# Fitting a minibinder to a rice RNase H domain

A phenylalanine, on a loop just before a β-strand, marks this site on the RNase H type-1 domain-containing protein from Oryza.

Target sequence, possibly one domain of the protein: MHWRLPESGWIKLNSDGGFAADEQMGSGGVIVRNDRGEFMGASRIFFGEVLSATHAEALACLEATRVGARLAATRVVFETDSVEVVSLVMNKSFDRFEIGPVIQELKRGIQSFQDFKLI

Starting binder, 63 residues: MKKSELDKLIEKLLKFAIKKPPKNVFVKVTRPDDDDDDDDVDAKVTVYDGDGKTIFTANLPAN

Computed backbone of the complex, before any changes:
Amino acid sequence: MHWRLPESGWIKLNSDGGFAADEQMGSGGVIVRNDRGEFMGASRIFFGEVLSATHAEALACLEATRVGARLAATRVVFETDSVEVVSLVMNKSFDRFEIGPVIQELKRGIQSFQDFKLI
Amino acid sequence: MKKSELDKLIEKLLKFAIKKPPKNVFVKVTRPDDDDDDDDVDAKVTVYDGDGKTIFTANLPAN
Repeated sequence: MHWRLPESGWIKLNSDGGFAADEQMGSGGVIVRNDRGEFMGASRIFFGEVLSATHAEALACLEATRVGARLAATRVVFETDSVEVVSLVMNKSFDRFEIGPVIQELKRGIQSFQDFKLI
Repeated sequence: MKKSELDKLIEKLLKFAIKKPPKNVFVKVTRPDDDDDDDDVDAKVTVYDGDGKTIFTANLPAN
């Protein structure tokens, strides 16, 4: 799937979570591009032990909210390949208690921006 | 194009500039606005560690 430019005045933050199942270790990456496709920044972070690939992806999305705040972004598109993370953020049902605190913090982080999309 | 190629370049630069690069890094690119008094101003790349301390700064040529 090829990357698309965000709307004018928006920046796009692409997050990706890595999971090493053998060691149960997670990592995350964030790439930031503006509405002209220009590279604005990036983050790489190692989470240590994580519970699952979805957990790593959620932590990576959370890192993206912090990167966006650090870059003083106001209109952001958060893009993740994890349909589960998107579903958990949009869903009020909370049956993934082991990563629930991460999802709640992610919800708060996304809402801190003036305008946002999660896709 | 996968953004992992840019990440690999950043890691390679950190490896040569820093003997033991940290696992957590944040990269910020500062570009001049359209109001540009010189027409050759490069983008500035700043790399921070996990504590927010600057560990590397370089100019990234526009061309």

The binder's first strand pairs with target strand M40–F46, its first helix lies across target F39, and binder F26 meets the target helix at V67, R70 and L71. All structures and outcomes here are computed, and none comes from a binding measurement. Each trial is compared with the parent, the best design so far.

## Trial 1: P21A

Q: Binder loop residue P21 has no stable contact with the target. What does alanine do here?

A: It gives a predicted gain, and P21A is kept. A21 only grazes target F46, but the pose shifts: binder E11 and L14 settle against target F39, and binder K3 forms a salt bridge with target E38. Removing the rigid proline may let the helix seat better.

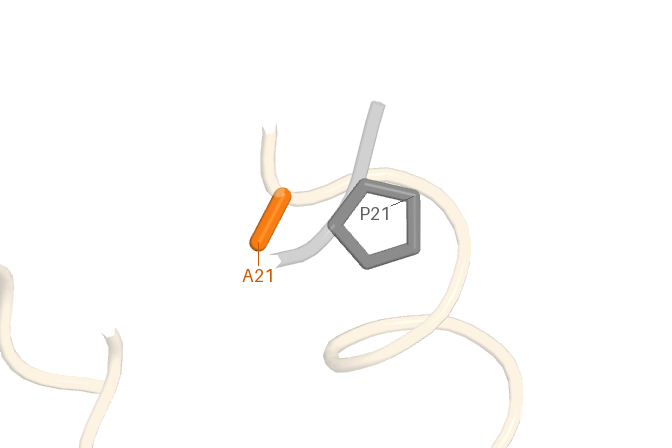
P21A with the old binder overlaid on the new pose, old side chain gray and new orange; target residues, blue in close-ups, are too distant to appear. Throughout, dashed lines are the polar contacts of just the one model drawn; the text goes by what most predictions agree on, which may be fewer bonds.

## Trial 2: I18E

Q: Binder helix residue I18 rests against target R44. How does a complementary charge fare?

A: Predicted affinity decreases. E18 forms a salt bridge with R44, but binder E11 and L14 leave target F39. An exposed ion pair probably cannot repay the lost nonpolar packing.

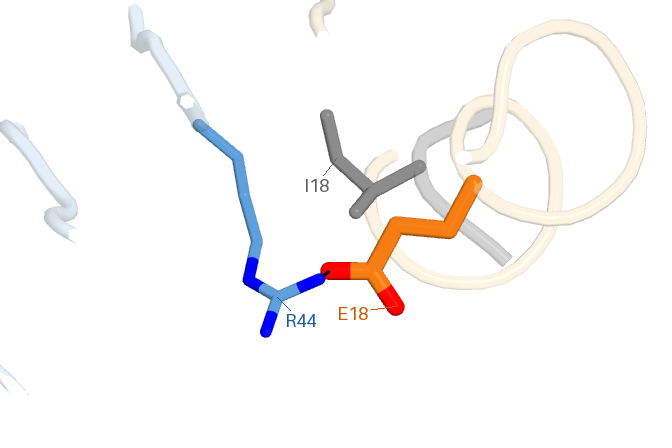
I18E beside target R44, with the old binder overlaid on the new pose.

## Trial 3: N24D

Q: Binder loop residue N24 touches target I45 and hydrogen-bonds to the backbone of target F46. What if its amide becomes an acid?

A: The calculation has no real preference, so N24 stays. Aspartate, similar in shape, makes the same contacts.

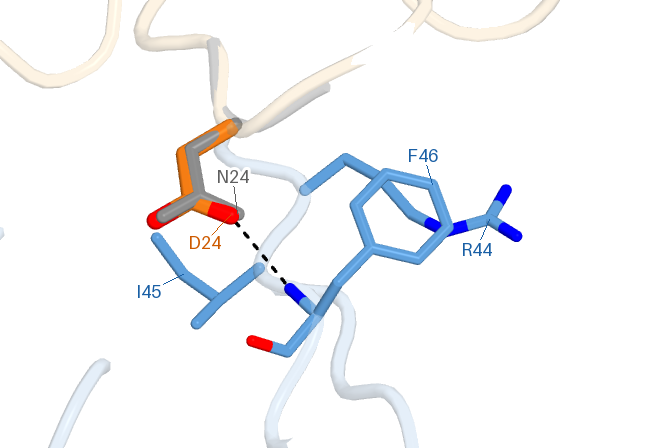
N24D beside target R44, I45 and F46.

## Trial 4: V25I

Q: Binder strand residue V25 lies against target R44, and its backbone hydrogen-bonds to target S43 and R44. Does an extra carbon matter?

A: Predicted affinity is about level, and V25 remains. I25 keeps these contacts, as expected when the hydrogen bonds come from the main chain and both residues suit a strand.

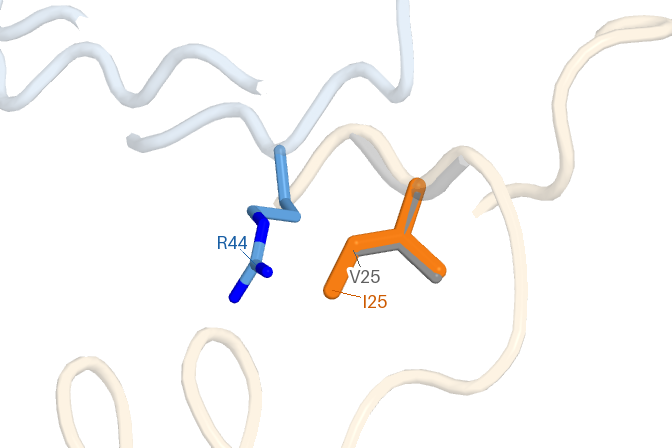
V25I beside target R44.

## Trial 5: V29S

Q: Binder strand residue V29 packs against target F39 and M40 and pairs with the M40 backbone. What happens with serine?

A: The predicted loss is large, and the binder can no longer be placed reliably. Serine is small, polar and less inclined to form strands, so it probably weakens both packing and pairing.

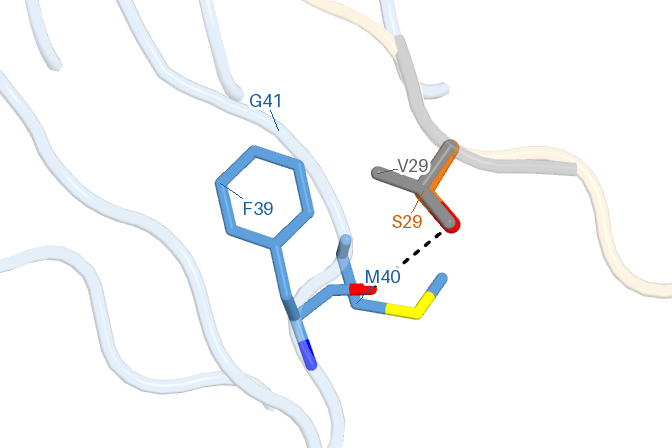
V29S beside target F39, M40 and G41.

## Trial 6: D7N+V27I

Q: Binder helix residue D7 grazes target E38 and F39, while binder V27 meets target A42 through backbone and side chain. How does this pair fare?

A: It is favored by the calculation and joins the parent. N7 hydrogen-bonds to the backbone of target G37 and F39 and rests against F39, while I27 keeps valine's contacts. Unlike aspartate, asparagine can donate hydrogen bonds to carbonyls. That is a plausible cause, though this trial cannot separate the mutations.

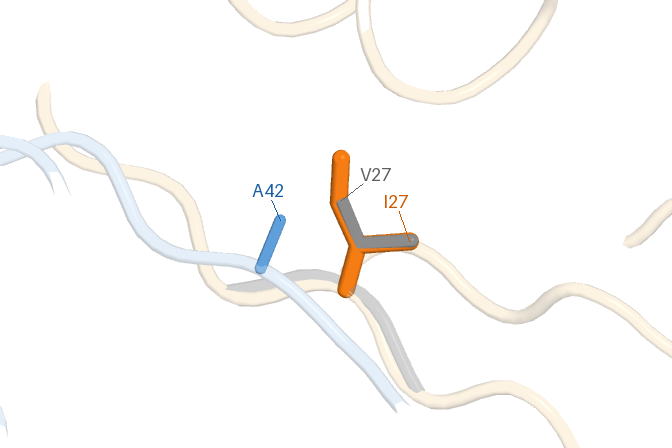
V27I beside target A42.

## Trial 7: V25S+I27F

Q: Binder V25 pairs with target R44, and binder I27 with target A42. What if one shrinks and the other grows?

A: The result is inferior by the score. The strands stay paired, but binder N7 loses its hold on target G37 and F39. Either the bulky ring or a looser strand could be disturbing the helix.

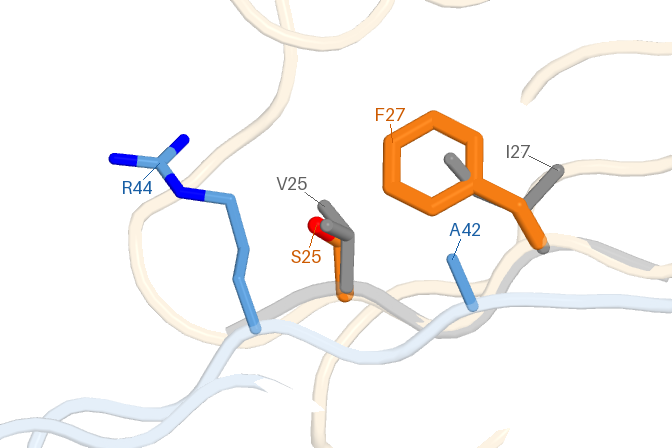
V25S+I27F beside target A42 and R44.

## Trial 8: I18T+V25A

Q: Binder I18 now covers target A42, S43 and R44, and the backbone of binder V25 bonds to the last two. What do smaller side chains do?

A: Predicted affinity decreases sharply. T18 hydrogen-bonds to R44 but leaves A42 and S43, A25 loses the S43 bond, and binder N7 releases target G37 and F39. Reduced nonpolar bulk is a likely cause, with each mutation's share unknown.

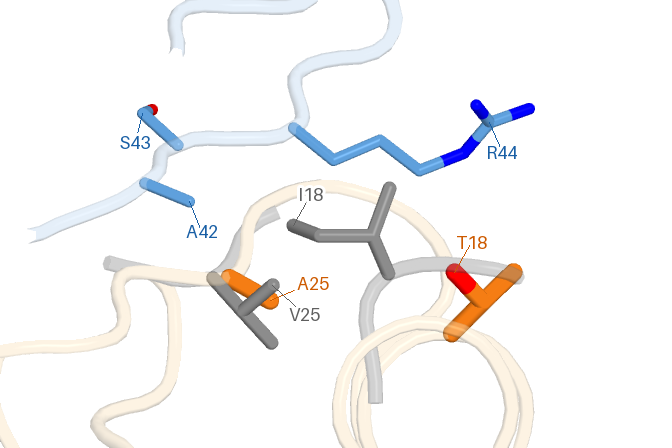
I18T+V25A beside target A42, S43 and R44.

## Trial 9: N24D

Q: Binder N24 still contacts target I45 and F46. How does aspartate fare in a parent carrying D7N+V27I?

A: This time it is disfavored by the calculation. The contacts are unchanged and do not explain why. A mutation's effect can evidently depend on its parent.

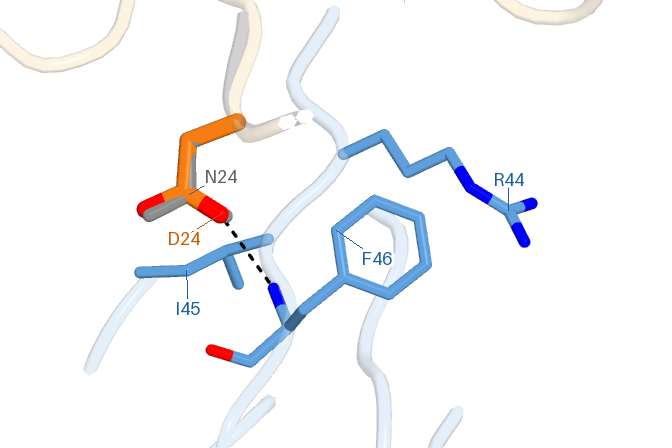
N24D beside target R44, I45 and F46.

## Trial 10: F26W+R31D

Q: Binder F26 sits against target V67, R70 and L71. Binder loop residue R31 touches target E38 and bonds to the target F39 backbone. What follows from a larger ring and a reversed charge?

A: A large predicted loss follows, leaving no dependable binding mode. Tryptophan may crowd the target helix, or aspartate may repel E38, but neither effect is isolated.

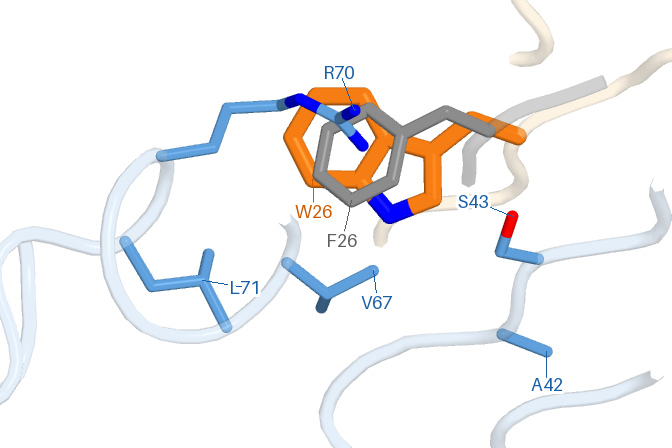
F26W among target A42, S43, V67, R70 and L71.

## Trial 11: L14I

Q: Binder helix residue L14 contacts target F39 and A42. Does moving its branch point matter?

A: Predicted affinity increases, and L14I is carried forward. I14 keeps F39 but leaves A42, while binder I18 leaves target A42 and S43. Isoleucine may fit F39 better, though the contacts alone do not explain the gain.

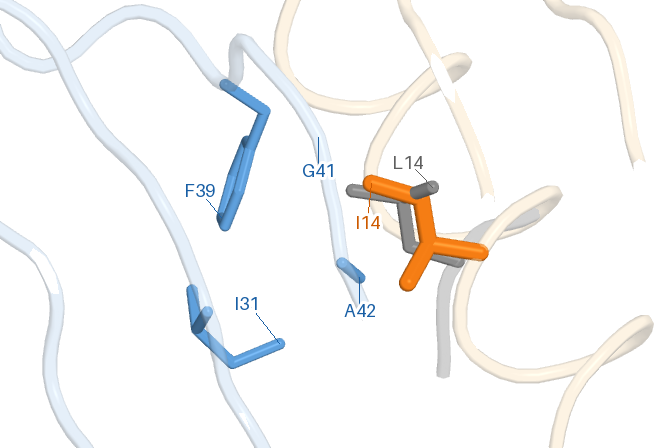
L14I beside target I31, F39, G41 and A42.

## Trial 12: D42S

Q: D42, on the binder's second strand, makes no lasting target contact. What does removing its charge do?

A: The prediction hardly moves, and D42 stays. Serine does not engage the target either, which probably explains the tie.

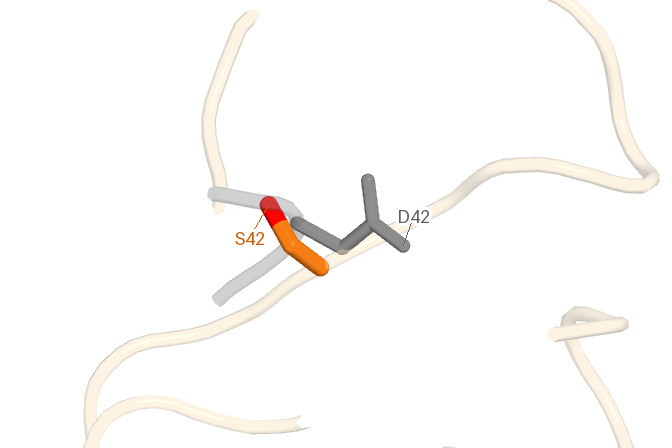
D42S, with no target residue near enough to draw.

## Trial 13: K3R

Q: Binder helix residue K3 only brushes target E38. How does arginine compare?

A: The two are about equal by the score, so K3 remains. R3 forms a salt bridge with E38 but also approaches target R36, so attraction and repulsion may cancel.

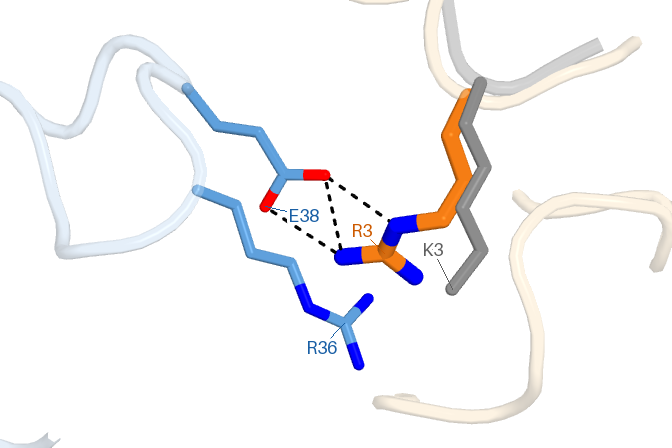
K3R beside target R36 and E38.

## Trial 14: G52W

Q: Binder loop residue G52 just reaches target R70. What does a large aromatic side chain do there?

A: It brings a predicted loss. W52 lies against R70, while binder N7 loses contact with target E38. The loop may need glycine's flexibility more than added surface.

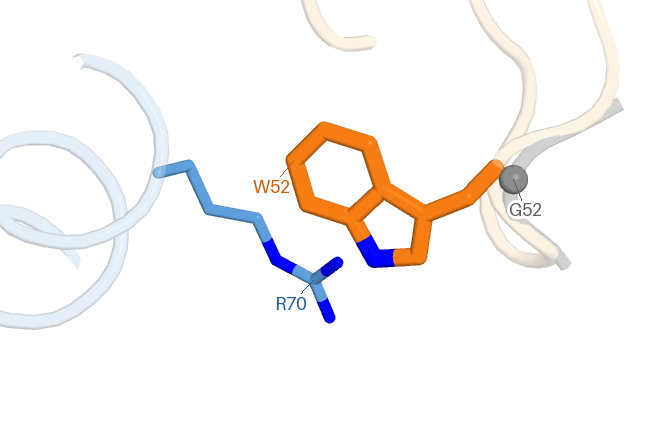
G52W beside target R70.

## Trial 15: K15F

Q: Binder helix residue K15 has no regular partner on the target. What happens with phenylalanine?

A: The calculation disfavors it. F15 reaches target I31, but binder N7 again leaves target E38. Accommodating the ring may nudge the helix out of position.

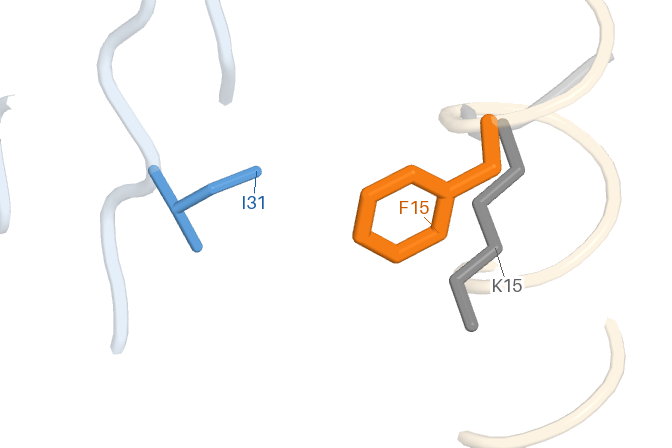
K15F beside target I31.

## Trial 16: Y48F

Q: Y48, on the binder's second strand, lightly touches target R70. Does its hydroxyl matter?

A: Predicted affinity is essentially unchanged, and Y48 stays. F48 touches R70 just as lightly, suggesting that the hydroxyl contributes little.

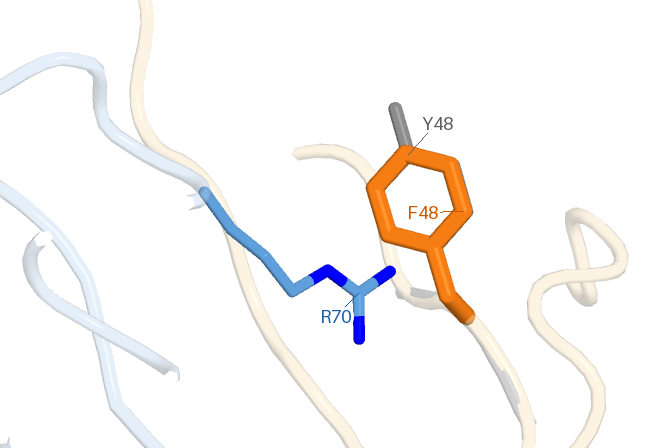
Y48F beside target R70.

## Trial 17: I18E

Q: With L14I in the parent, binder I18 packs only against target R44. How does glutamate fare now?

A: It is again inferior by the score. E18 touches R44, this time without a salt bridge. Every design with a polar residue here has lost ground, which suggests that the position needs a hydrophobic side chain.

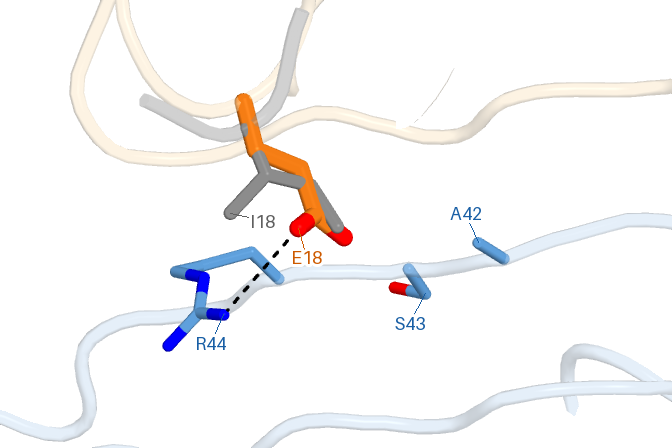
I18E beside target A42, S43 and R44.

## Trial 18: R31W

Q: Binder R31 lies along target E38 and bonds to the target F39 backbone. What does an uncharged ring change?

A: There is no clear predicted gain or loss, so R31 remains. W31 makes both contacts, implying that positive charge is dispensable here. Whether a negative charge is tolerated remains unresolved.

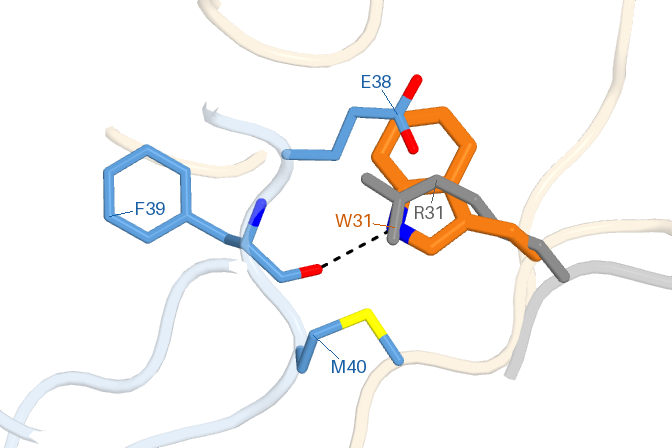
R31W beside target E38, F39 and M40.

## Trial 19: I27V

Q: Binder I27 pairs with target A42 and packs against it. What does restoring valine do?

A: The calculation rates the two alike, and I27 stays. V27 makes the same contacts. This points to D7N as the likely source of the gain in trial 6, although the parent has since acquired L14I.

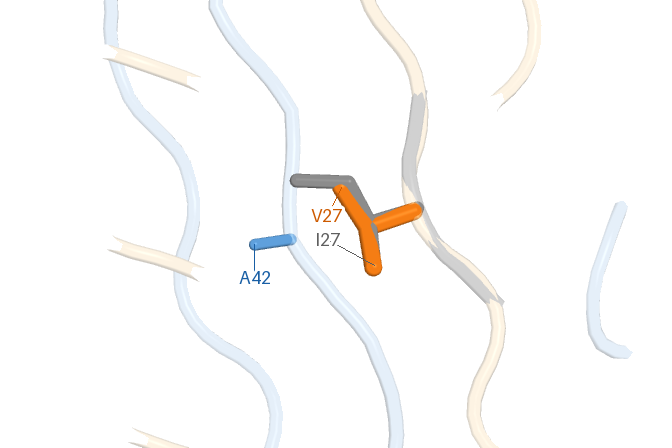
I27V beside target A42.

## The final design

The best design comes from trial 11 and carries D7N+L14I+P21A+V27I. It is far superior to the start by the score, and its interface is predicted with confidence.

Final sequence: MKKSELNKLIEKLIKFAIKKAPKNVFIKVTRPDDDDDDDDVDAKVTVYDGDGKTIFTANLPAN

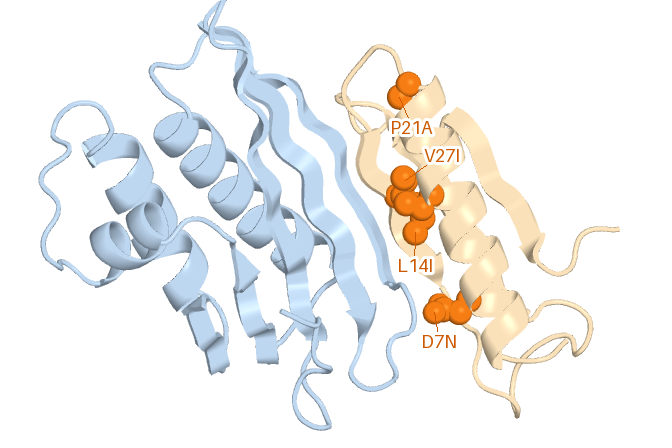
The final complex, with the target pale blue, the binder pale orange and the side chains that differ from the start as orange spheres.

## What this target wants

The predictions favor a binder strand whose positions 25, 27 and 29 pair with target R44, A42 and M40. Nonpolar, β-branched side chains suit it: valine or isoleucine at 25 and 27, and valine at 29. Binder F26 and K28 cover the target helix, while N24 and R31 hold the flanks, with tryptophan also tolerated at 31.

On the binder helix, the predictions favor asparagine at 7 to bond with the backbone of target G37 and F39, isoleucine at 14 against F39, and isoleucine at 18 against target R44. In the following loop, alanine is preferred to proline at 21.

They disfavor serine at binder position 29, glutamate at 18, the large rings tried at 15 and 52 and, in one parent, aspartate at 24. Small residues at 25, threonine at 18, tryptophan at 26, phenylalanine at 27 and aspartate at 31 are suspect, but were tried only in pairs. A new salt bridge or aromatic contact is not enough for a predicted gain, especially when existing contacts around target E38 and F39 are lost.